# A nanobody against the Ferrithrix thermotolerans ferric uptake regulator

The binder covers a helical face and the neighbouring strands of this Fur family transcriptional regulator. The binder is a nanobody with three variable loops, CDR1 to CDR3, and residues are numbered sequentially along each chain. All structures and binding outcomes here are computed, not measured.

Target sequence: MDLVYEALVSEGGFVSAQDLYRKLKDRGENIGLATVYRSLQSLSESGSVVIARGDDSETIYSACEDGTHHHHLRCKRCGASVKIDSEEAERWTASVAREYGYVEVSHTFDIVGICPKCQT

Starting binder: QVQLQESGGGLVQAGGSLRLSCAVSGITVTRAWTYWYRQAPGKQRELVAIIRSNGLTEYADSAKGRFTISRDNTKNTVYLQMDNLKPEDTAVYYCNASRLGADYWGQGTQVTVSS

Predicted starting complex, target first:
Amino acid sequence: MDLVYEALVSEGGFVSAQDLYRKLKDRGENIGLATVYRSLQSLSESGSVVIARGDDSETIYSACEDGTHHHHLRCKRCGASVKIDSEEAERWTASVAREYGYVEVSHTFDIVGICPKCQT
Amino acid sequence: QVQLQESGGGLVQAGGSLRLSCAVSGITVTRAWTYWYRQAPGKQRELVAIIRSNGLTEYADSAKGRFTISRDNTKNTVYLQMDNLKPEDTAVYYCNASRLGADYWGQGTQVTVSS
């Protein structure tokens, strides 16, 4: 299990990379700041972490894990697939459903196109 | 193929400034996270600064207030402006471009700050 991801999940909200690093160090983990950032990058690229702006232009991170709720960006030419998740998109879909009074809602979408490799 | 080339290192007196450049080819700097690291003799490599694909920056504590990471998207180049340099900033500085699990490193550029 990724220590950075586990710490984000335990936070339950948004936290800066520096605060996350400090929390991990305080509980005795042998982890460097660079490792925290690289883990956050990998998690963001896989859709497991949402990046947002906090106060005073501080960047903050939150776990975005929904095991039943995955979306994909797929290339229709080569079949390459990348998971895509966005807390903003999830909030927007929920807010639309609420605005119109729907309950027990679900949604699914994928984005299909031509990847950069297949464009050349 | 992806290539990173650092330049701009050299010898400078304490209190001086240097601007490092990392020229990137083979990937676009707006689609990767770019890191500056440094490694002093006998020490582990340490993070200095980050510029994310979306342009937001982050700094290690040792760099805050003195160093500025930036980029020029038309030249596909990332910069590290280093001001108020101290002898403890002496190190080989490396740029790293990272995207989707792939890492690309430059050869490094030596920065030497004399007291």

The target's helical face presents Ala34, Tyr37, Arg38, Gln41 and Glu45, and its strands present Ile51, Arg53, Thr59 and Tyr61. Each step changes binder residues in the best design so far.

## Tyr35Val + Asp103Glu

Tyr35 in CDR1 lies against target Arg38 and Gln41, hydrogen bonding to the latter. Asp103 in CDR3 forms a salt bridge with that arginine. Could you check whether Tyr35Val + Asp103Glu is predicted to bind better than the starting design?

No, it is a poorer predicted binder, with no reliable placement on the target. Valine lacks tyrosine's reach and hydroxyl, and the longer glutamate may misalign the salt bridge.

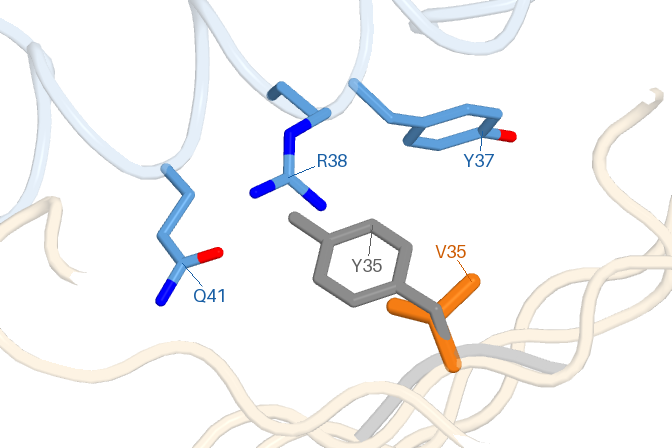
Tyr35Val laid onto the earlier pose near target Tyr37, Arg38 and Gln41, with the old side chain gray, the new orange and target residues blue. Each close-up shows one of several predicted models, with close polar atoms joined by dashes; the text goes by what most predictions agree on, which may be fewer bonds.

## Arg52Leu + Glu58Gly

In CDR2, Arg52 hydrogen bonds to target Thr59 and Tyr61, and Glu58 to target Tyr37. If we swap in Arg52Leu + Glu58Gly, does the modelled hold differ?

Yes, it is predicted to hold far better, and both changes are kept. Leu52 meets target Ile51, while Gly58 only grazes target Tyr37. Binder Trp33 gains contact with target Leu40, and binder Leu56 and the Thr57 backbone engage target Thr59. Shedding two long, charged side chains may let the loop settle closer.

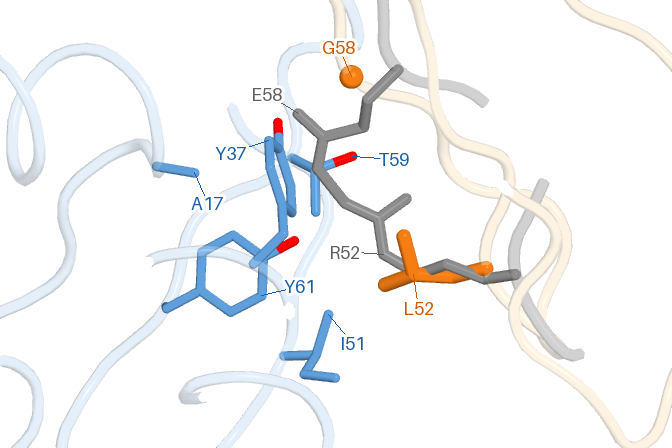
Arg52Leu + Glu58Gly with target Ala17, Tyr37, Ile51, Thr59 and Tyr61.

## Tyr35Asp + Gly58Gln

Tyr35 touches target Arg38 and bonds to Gln41, while Gly58 skims target Tyr37. Is Tyr35Asp + Gly58Gln expected to increase affinity?

No, a large decrease is expected, and the binding pose is uncertain. Aspartate probably cannot fill the ring's space, despite the positive charge nearby, and glutamine may crowd CDR2.

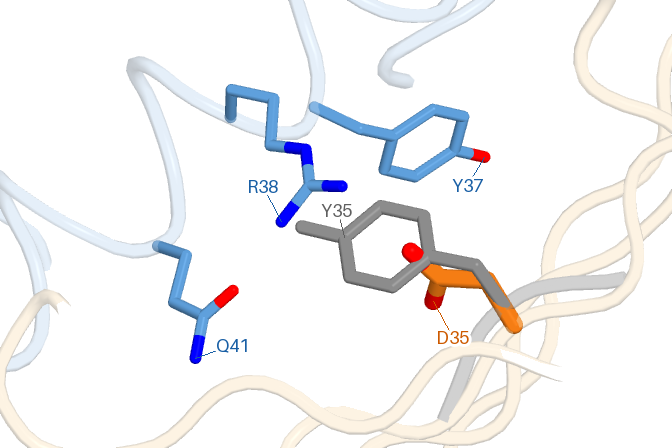
Tyr35Asp laid onto the earlier pose near target Tyr37, Arg38 and Gln41.

## Arg31Ile + Asn54Ser

Arg31 in CDR1 has no lasting target contact, and Asn54 in CDR2 just brushes target Ile51. How does Arg31Ile + Asn54Ser stack up against the best design so far?

It is ahead in predicted binding, and both changes carry forward. Neither new residue touches the target consistently, so contacts do not explain the gain.

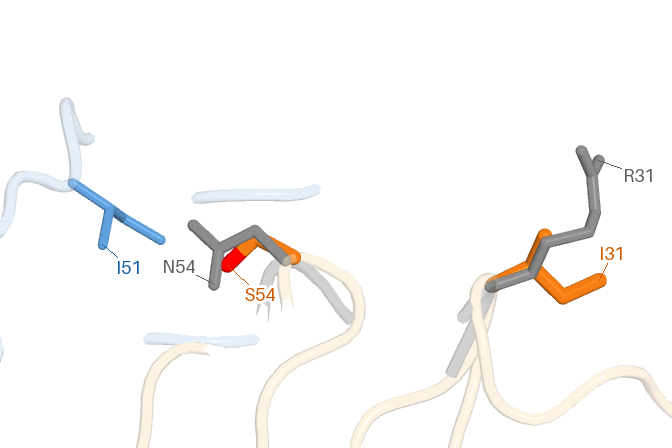
Arg31Ile + Asn54Ser with target Ile51.

## Leu56Met + Asp103His

Leu56 in CDR2 rests against target Arg53 and Thr59, and Asp103 pairs with target Arg38. What is the expected affinity change for Leu56Met + Asp103His?

A large decrease is expected. Met56 keeps both contacts and adds target Ile51. His103 touches target Arg38 without a salt bridge, and binder Asn96 loses its hydrogen bond to that arginine. This weakened polar network is the likelier cause.

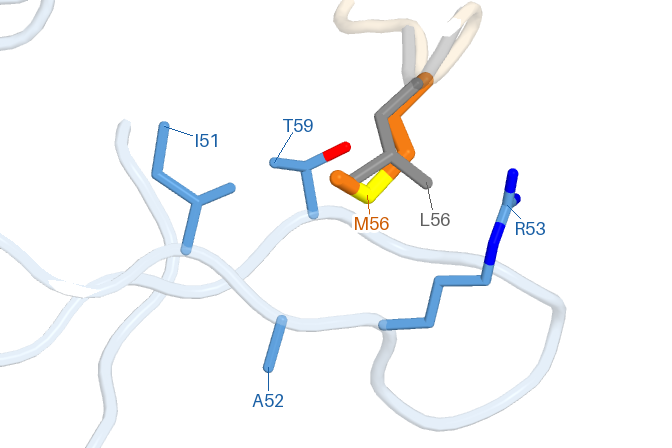
Leu56Met with target Ile51, Ala52, Arg53 and Thr59.

## Leu52Val + Leu100Ala

Leu52 contacts target Ile51. Leu100 in CDR3 leans on target Glu45 and bonds to it through the backbone. Would you judge Leu52Val + Leu100Ala a better binder than the best design so far?

No, it is predicted to be poorer. Ala100 keeps only the backbone bond, and Val52 merely brushes target Tyr61, although binder Leu56 gains target Ala52. Valine may be too short to reach the hydrophobic Ile51.

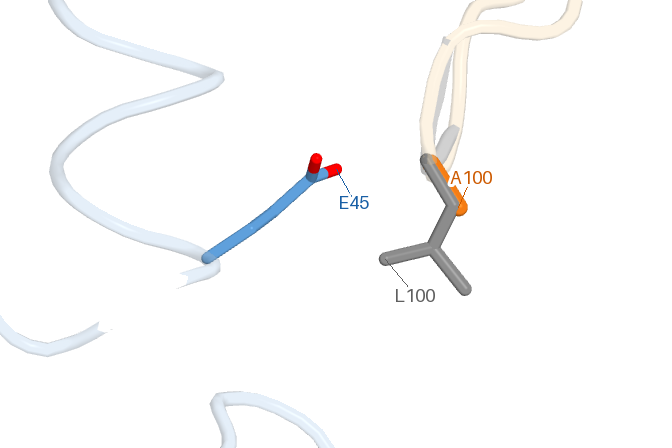
Leu100Ala beside target Glu45, with the old binder laid onto the new pose.

## Leu52Phe + Leu56Ile

These leucines cover the target's strands, Leu52 at Ile51 and Leu56 at Arg53 and Thr59. Does swapping in Leu52Phe + Leu56Ile alter the modelled grip?

Yes, the predicted grip is far weaker, and no dependable pose emerges. Both replacements are hydrophobic, so shape is the likely problem: phenylalanine is bulkier, and isoleucine branches nearer the backbone.

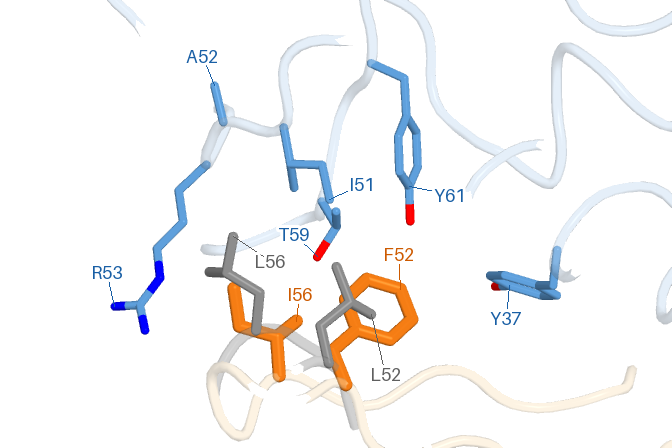
Leu52Phe + Leu56Ile with target Tyr37, Ile51, Ala52, Arg53, Thr59 and Tyr61.

## Thr28Ser + Thr34Ile

Neither of these CDR1 threonines has a persistent target contact. Should we expect Thr28Ser + Thr34Ile to raise affinity?

No, essentially no change is expected, and the threonines stay. The replacements also sit outside the interface, which probably explains the tolerance.

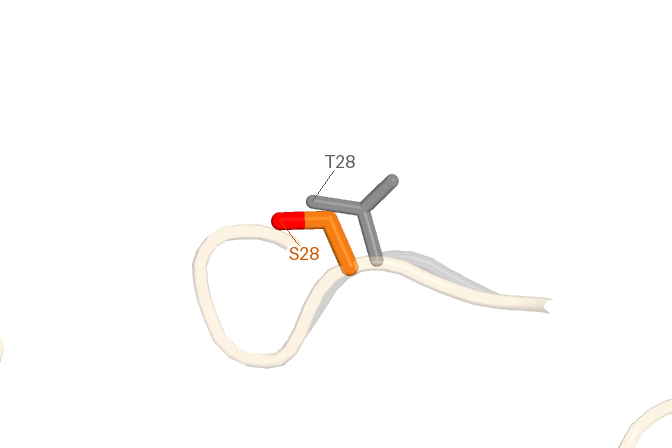
Thr28Ser, with no target residue close enough to draw.

## Tyr59Leu + Leu100Gly

Tyr59 in CDR2 makes a backbone hydrogen bond to target Gln18, and Leu100 meets target Glu45 with both backbone and side chain. How does Tyr59Leu + Leu100Gly compare with the best design so far?

Predicted binding is roughly level, and the pair is not adopted. Leu59 only skims target Gln18 and Tyr37, while Gly100 keeps the backbone bond. The side chain of Leu100 may therefore contribute little.

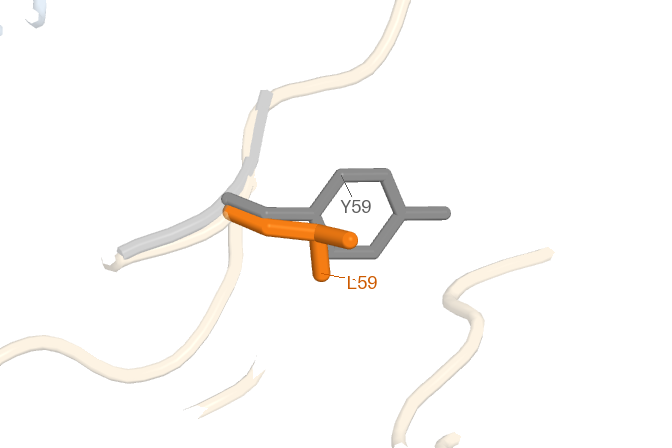
Tyr59Leu, with no target residue near enough to show.

## Asn96Pro + Leu100Phe

In CDR3, Asn96 hydrogen bonds to target Arg38, and Leu100 sits against target Glu45. What should Asn96Pro + Leu100Phe do to affinity?

A large decrease is predicted, with no trustworthy pose. Proline lacks asparagine's amide and may distort the base of the loop, while phenylalanine adds bulk near its tip.

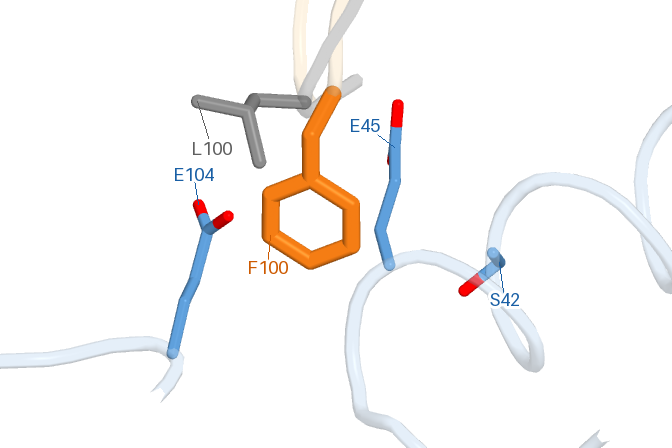
Leu100Phe laid onto the earlier pose near target Ser42, Glu45 and Glu104.

## Leu56His + Thr57Lys

Leu56 spans target Arg53 and Thr59, and the Thr57 backbone bonds to that same target threonine. Can you tell whether Leu56His + Thr57Lys is the better predicted binder?

No, it is predicted to be poorer. His56 retains only target Thr59, which Lys57 scarcely reaches. Losing the Arg53 contact and the backbone bond probably loosens CDR2 from the strands.

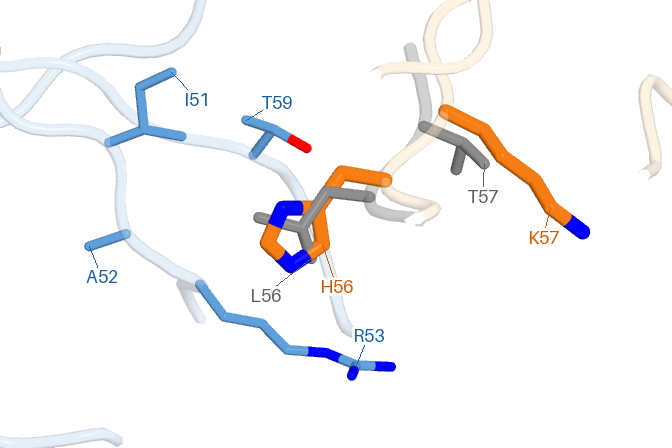
Leu56His + Thr57Lys with target Ile51, Ala52, Arg53 and Thr59.

## Ser98Glu + Leu100Gly

Ser98 in CDR3 hydrogen bonds to target Arg38 and Gln41, and Leu100 engages target Glu45. With Ser98Glu + Leu100Gly swapped in, does the modelled binder hold on differently?

Yes, it is predicted to lose much of its hold, and its placement is unclear. Gly100 was tolerated alongside Leu59, so suspicion falls on glutamate, which may be too long for serine's niche.

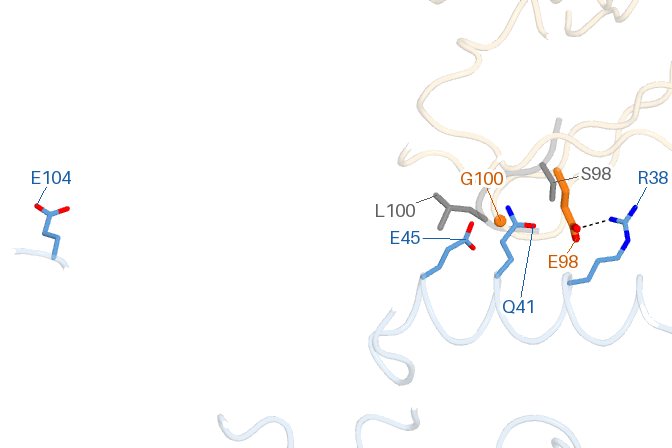
Ser98Glu + Leu100Gly with target Arg38, Gln41, Glu45 and Glu104.

## Tyr35Leu + Tyr59Trp

Tyr35 meets target Arg38 and Gln41, and the Tyr59 backbone bonds to target Gln18. Is higher affinity expected from Tyr35Leu + Tyr59Trp?

No, a steep drop is expected, without a convincing pose. Like valine and aspartate, leucine lacks the ring and hydroxyl that position 35 seems to need, though tryptophan could share the blame.

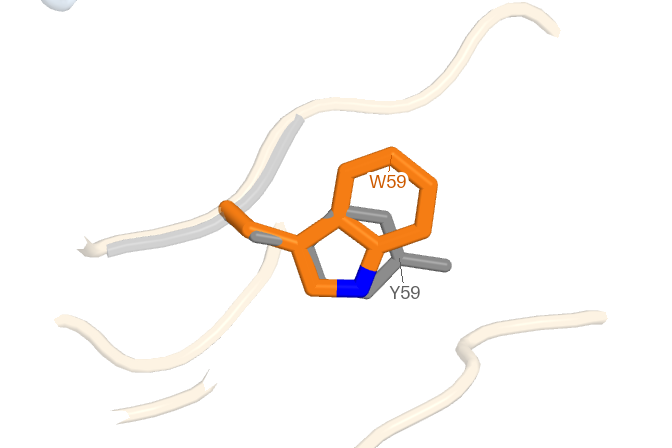
Tyr59Trp laid onto the earlier pose, with no target residue close enough to draw.

## Leu52Phe + Leu100Phe

Leu52 rests on target Ile51, and Leu100 on target Glu45. Where does Leu52Phe + Leu100Phe stand against the best design so far?

It is far behind in predicted binding. Yet Phe52 touches target Tyr37, Ile51, Thr59 and Tyr61, and Phe100 preserves the Glu45 interactions. The contacts do not explain the loss, though the rings may fit only with strain.

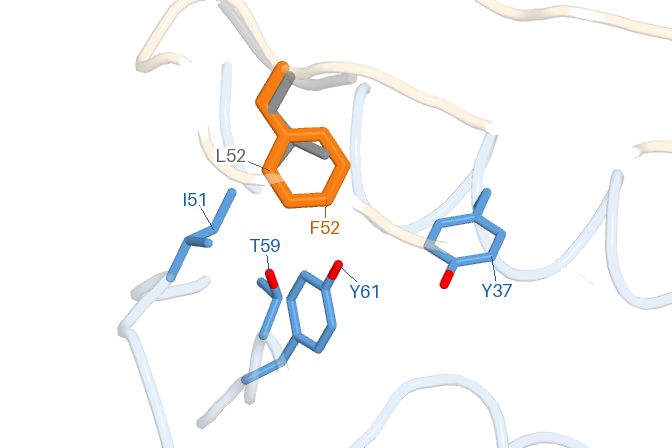
Leu52Phe with target Tyr37, Ile51, Thr59 and Tyr61.

## Ser98Phe + Leu100Tyr

Ser98 bonds to target Arg38 and Gln41, close to where Leu100 meets target Glu45. What affinity change is expected for Ser98Phe + Leu100Tyr?

A large decrease is expected. Both backbone bonds survive, but Phe98 replaces serine's side-chain hydrogen bonds with plain contact, and binder Tyr37 loses its bond to target Arg38. Bulk here probably disrupts the arginine's polar partners.

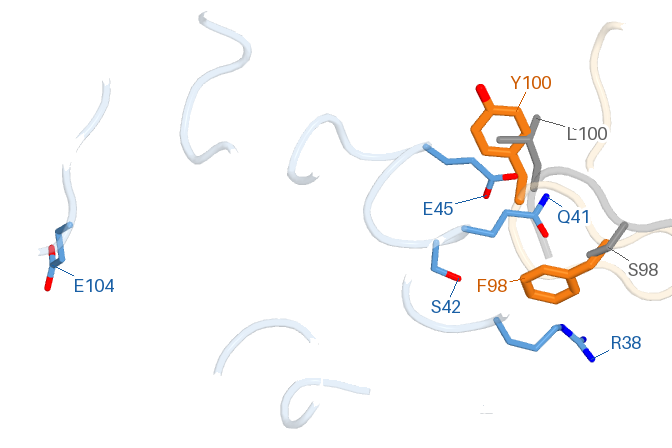
Ser98Phe + Leu100Tyr with target Arg38, Gln41, Ser42, Glu45 and Glu104.

## Gly58Asn + Leu100Ser

Gly58 lightly touches target Tyr37, and Leu100 lies along target Glu45. Would you rate Gly58Asn + Leu100Ser above the best design so far?

No, it is a poorer predicted binder, even though Asn58 contacts target Tyr37 and bonds to Tyr61. Ser100 keeps only the backbone bond. A side chain at 58 may keep CDR2 from settling, consistent with the glutamate and glutamine designs.

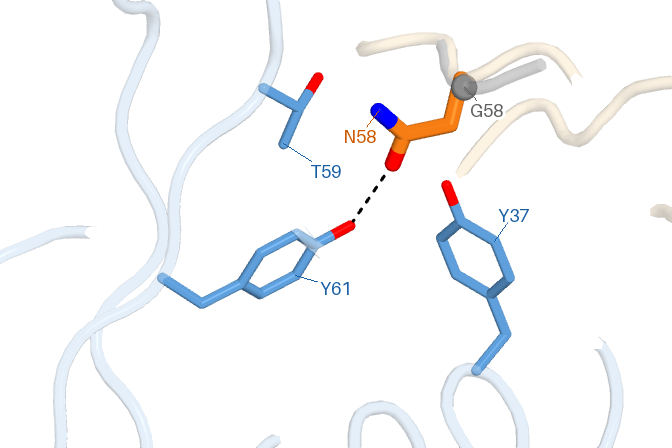
Gly58Asn with target Tyr37, Thr59 and Tyr61.

## The final design

The best design overall carries Arg31Ile + Arg52Leu + Asn54Ser + Glu58Gly. It is predicted to bind far better than the start, with a confidently modelled interface.

Final binder: QVQLQESGGGLVQAGGSLRLSCAVSGITVTIAWTYWYRQAPGKQRELVAIILSSGLTGYADSAKGRFTISRDNTKNTVYLQMDNLKPEDTAVYYCNASRLGADYWGQGTQVTVSS

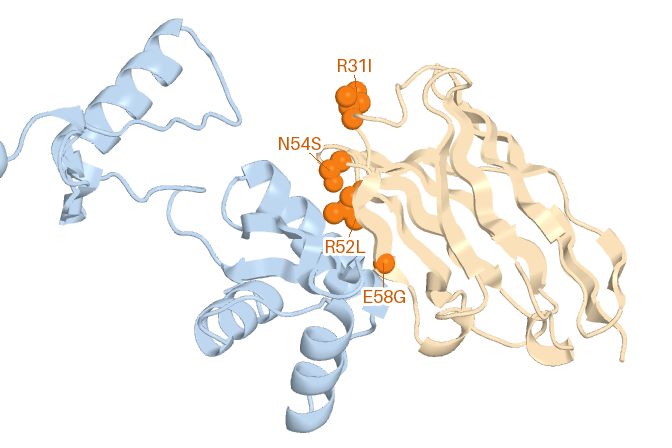
The final complex, with the target pale blue, the binder pale orange and the changed side chains as orange spheres.

## What this target wants

Because changes came in pairs, preferences at single positions are inferences. Around target Arg38 and Gln41, the predictions favor a polar network from the binder: tyrosines at 35 and 37, asparagine at 96, a small serine at 98 and negatively charged aspartate at 103. Binder Trp33, Leu47 and Ile50, which no step changed, supply hydrophobic contact along the helical face.

On the target's strands, the predictions favor binder leucines at 52 and 56 and a backbone bond from Thr57, with glycine at 58 leaving room beside target Tyr37. At binder position 100, the backbone bond to target Glu45 seems to matter more than the side chain.

They argue against replacing binder Tyr35, removing the charge at 103, or placing proline at 96, bulk at 58 or 98, or aromatic rings at 52 or 100. Extra contacts alone do not assure better predicted binding.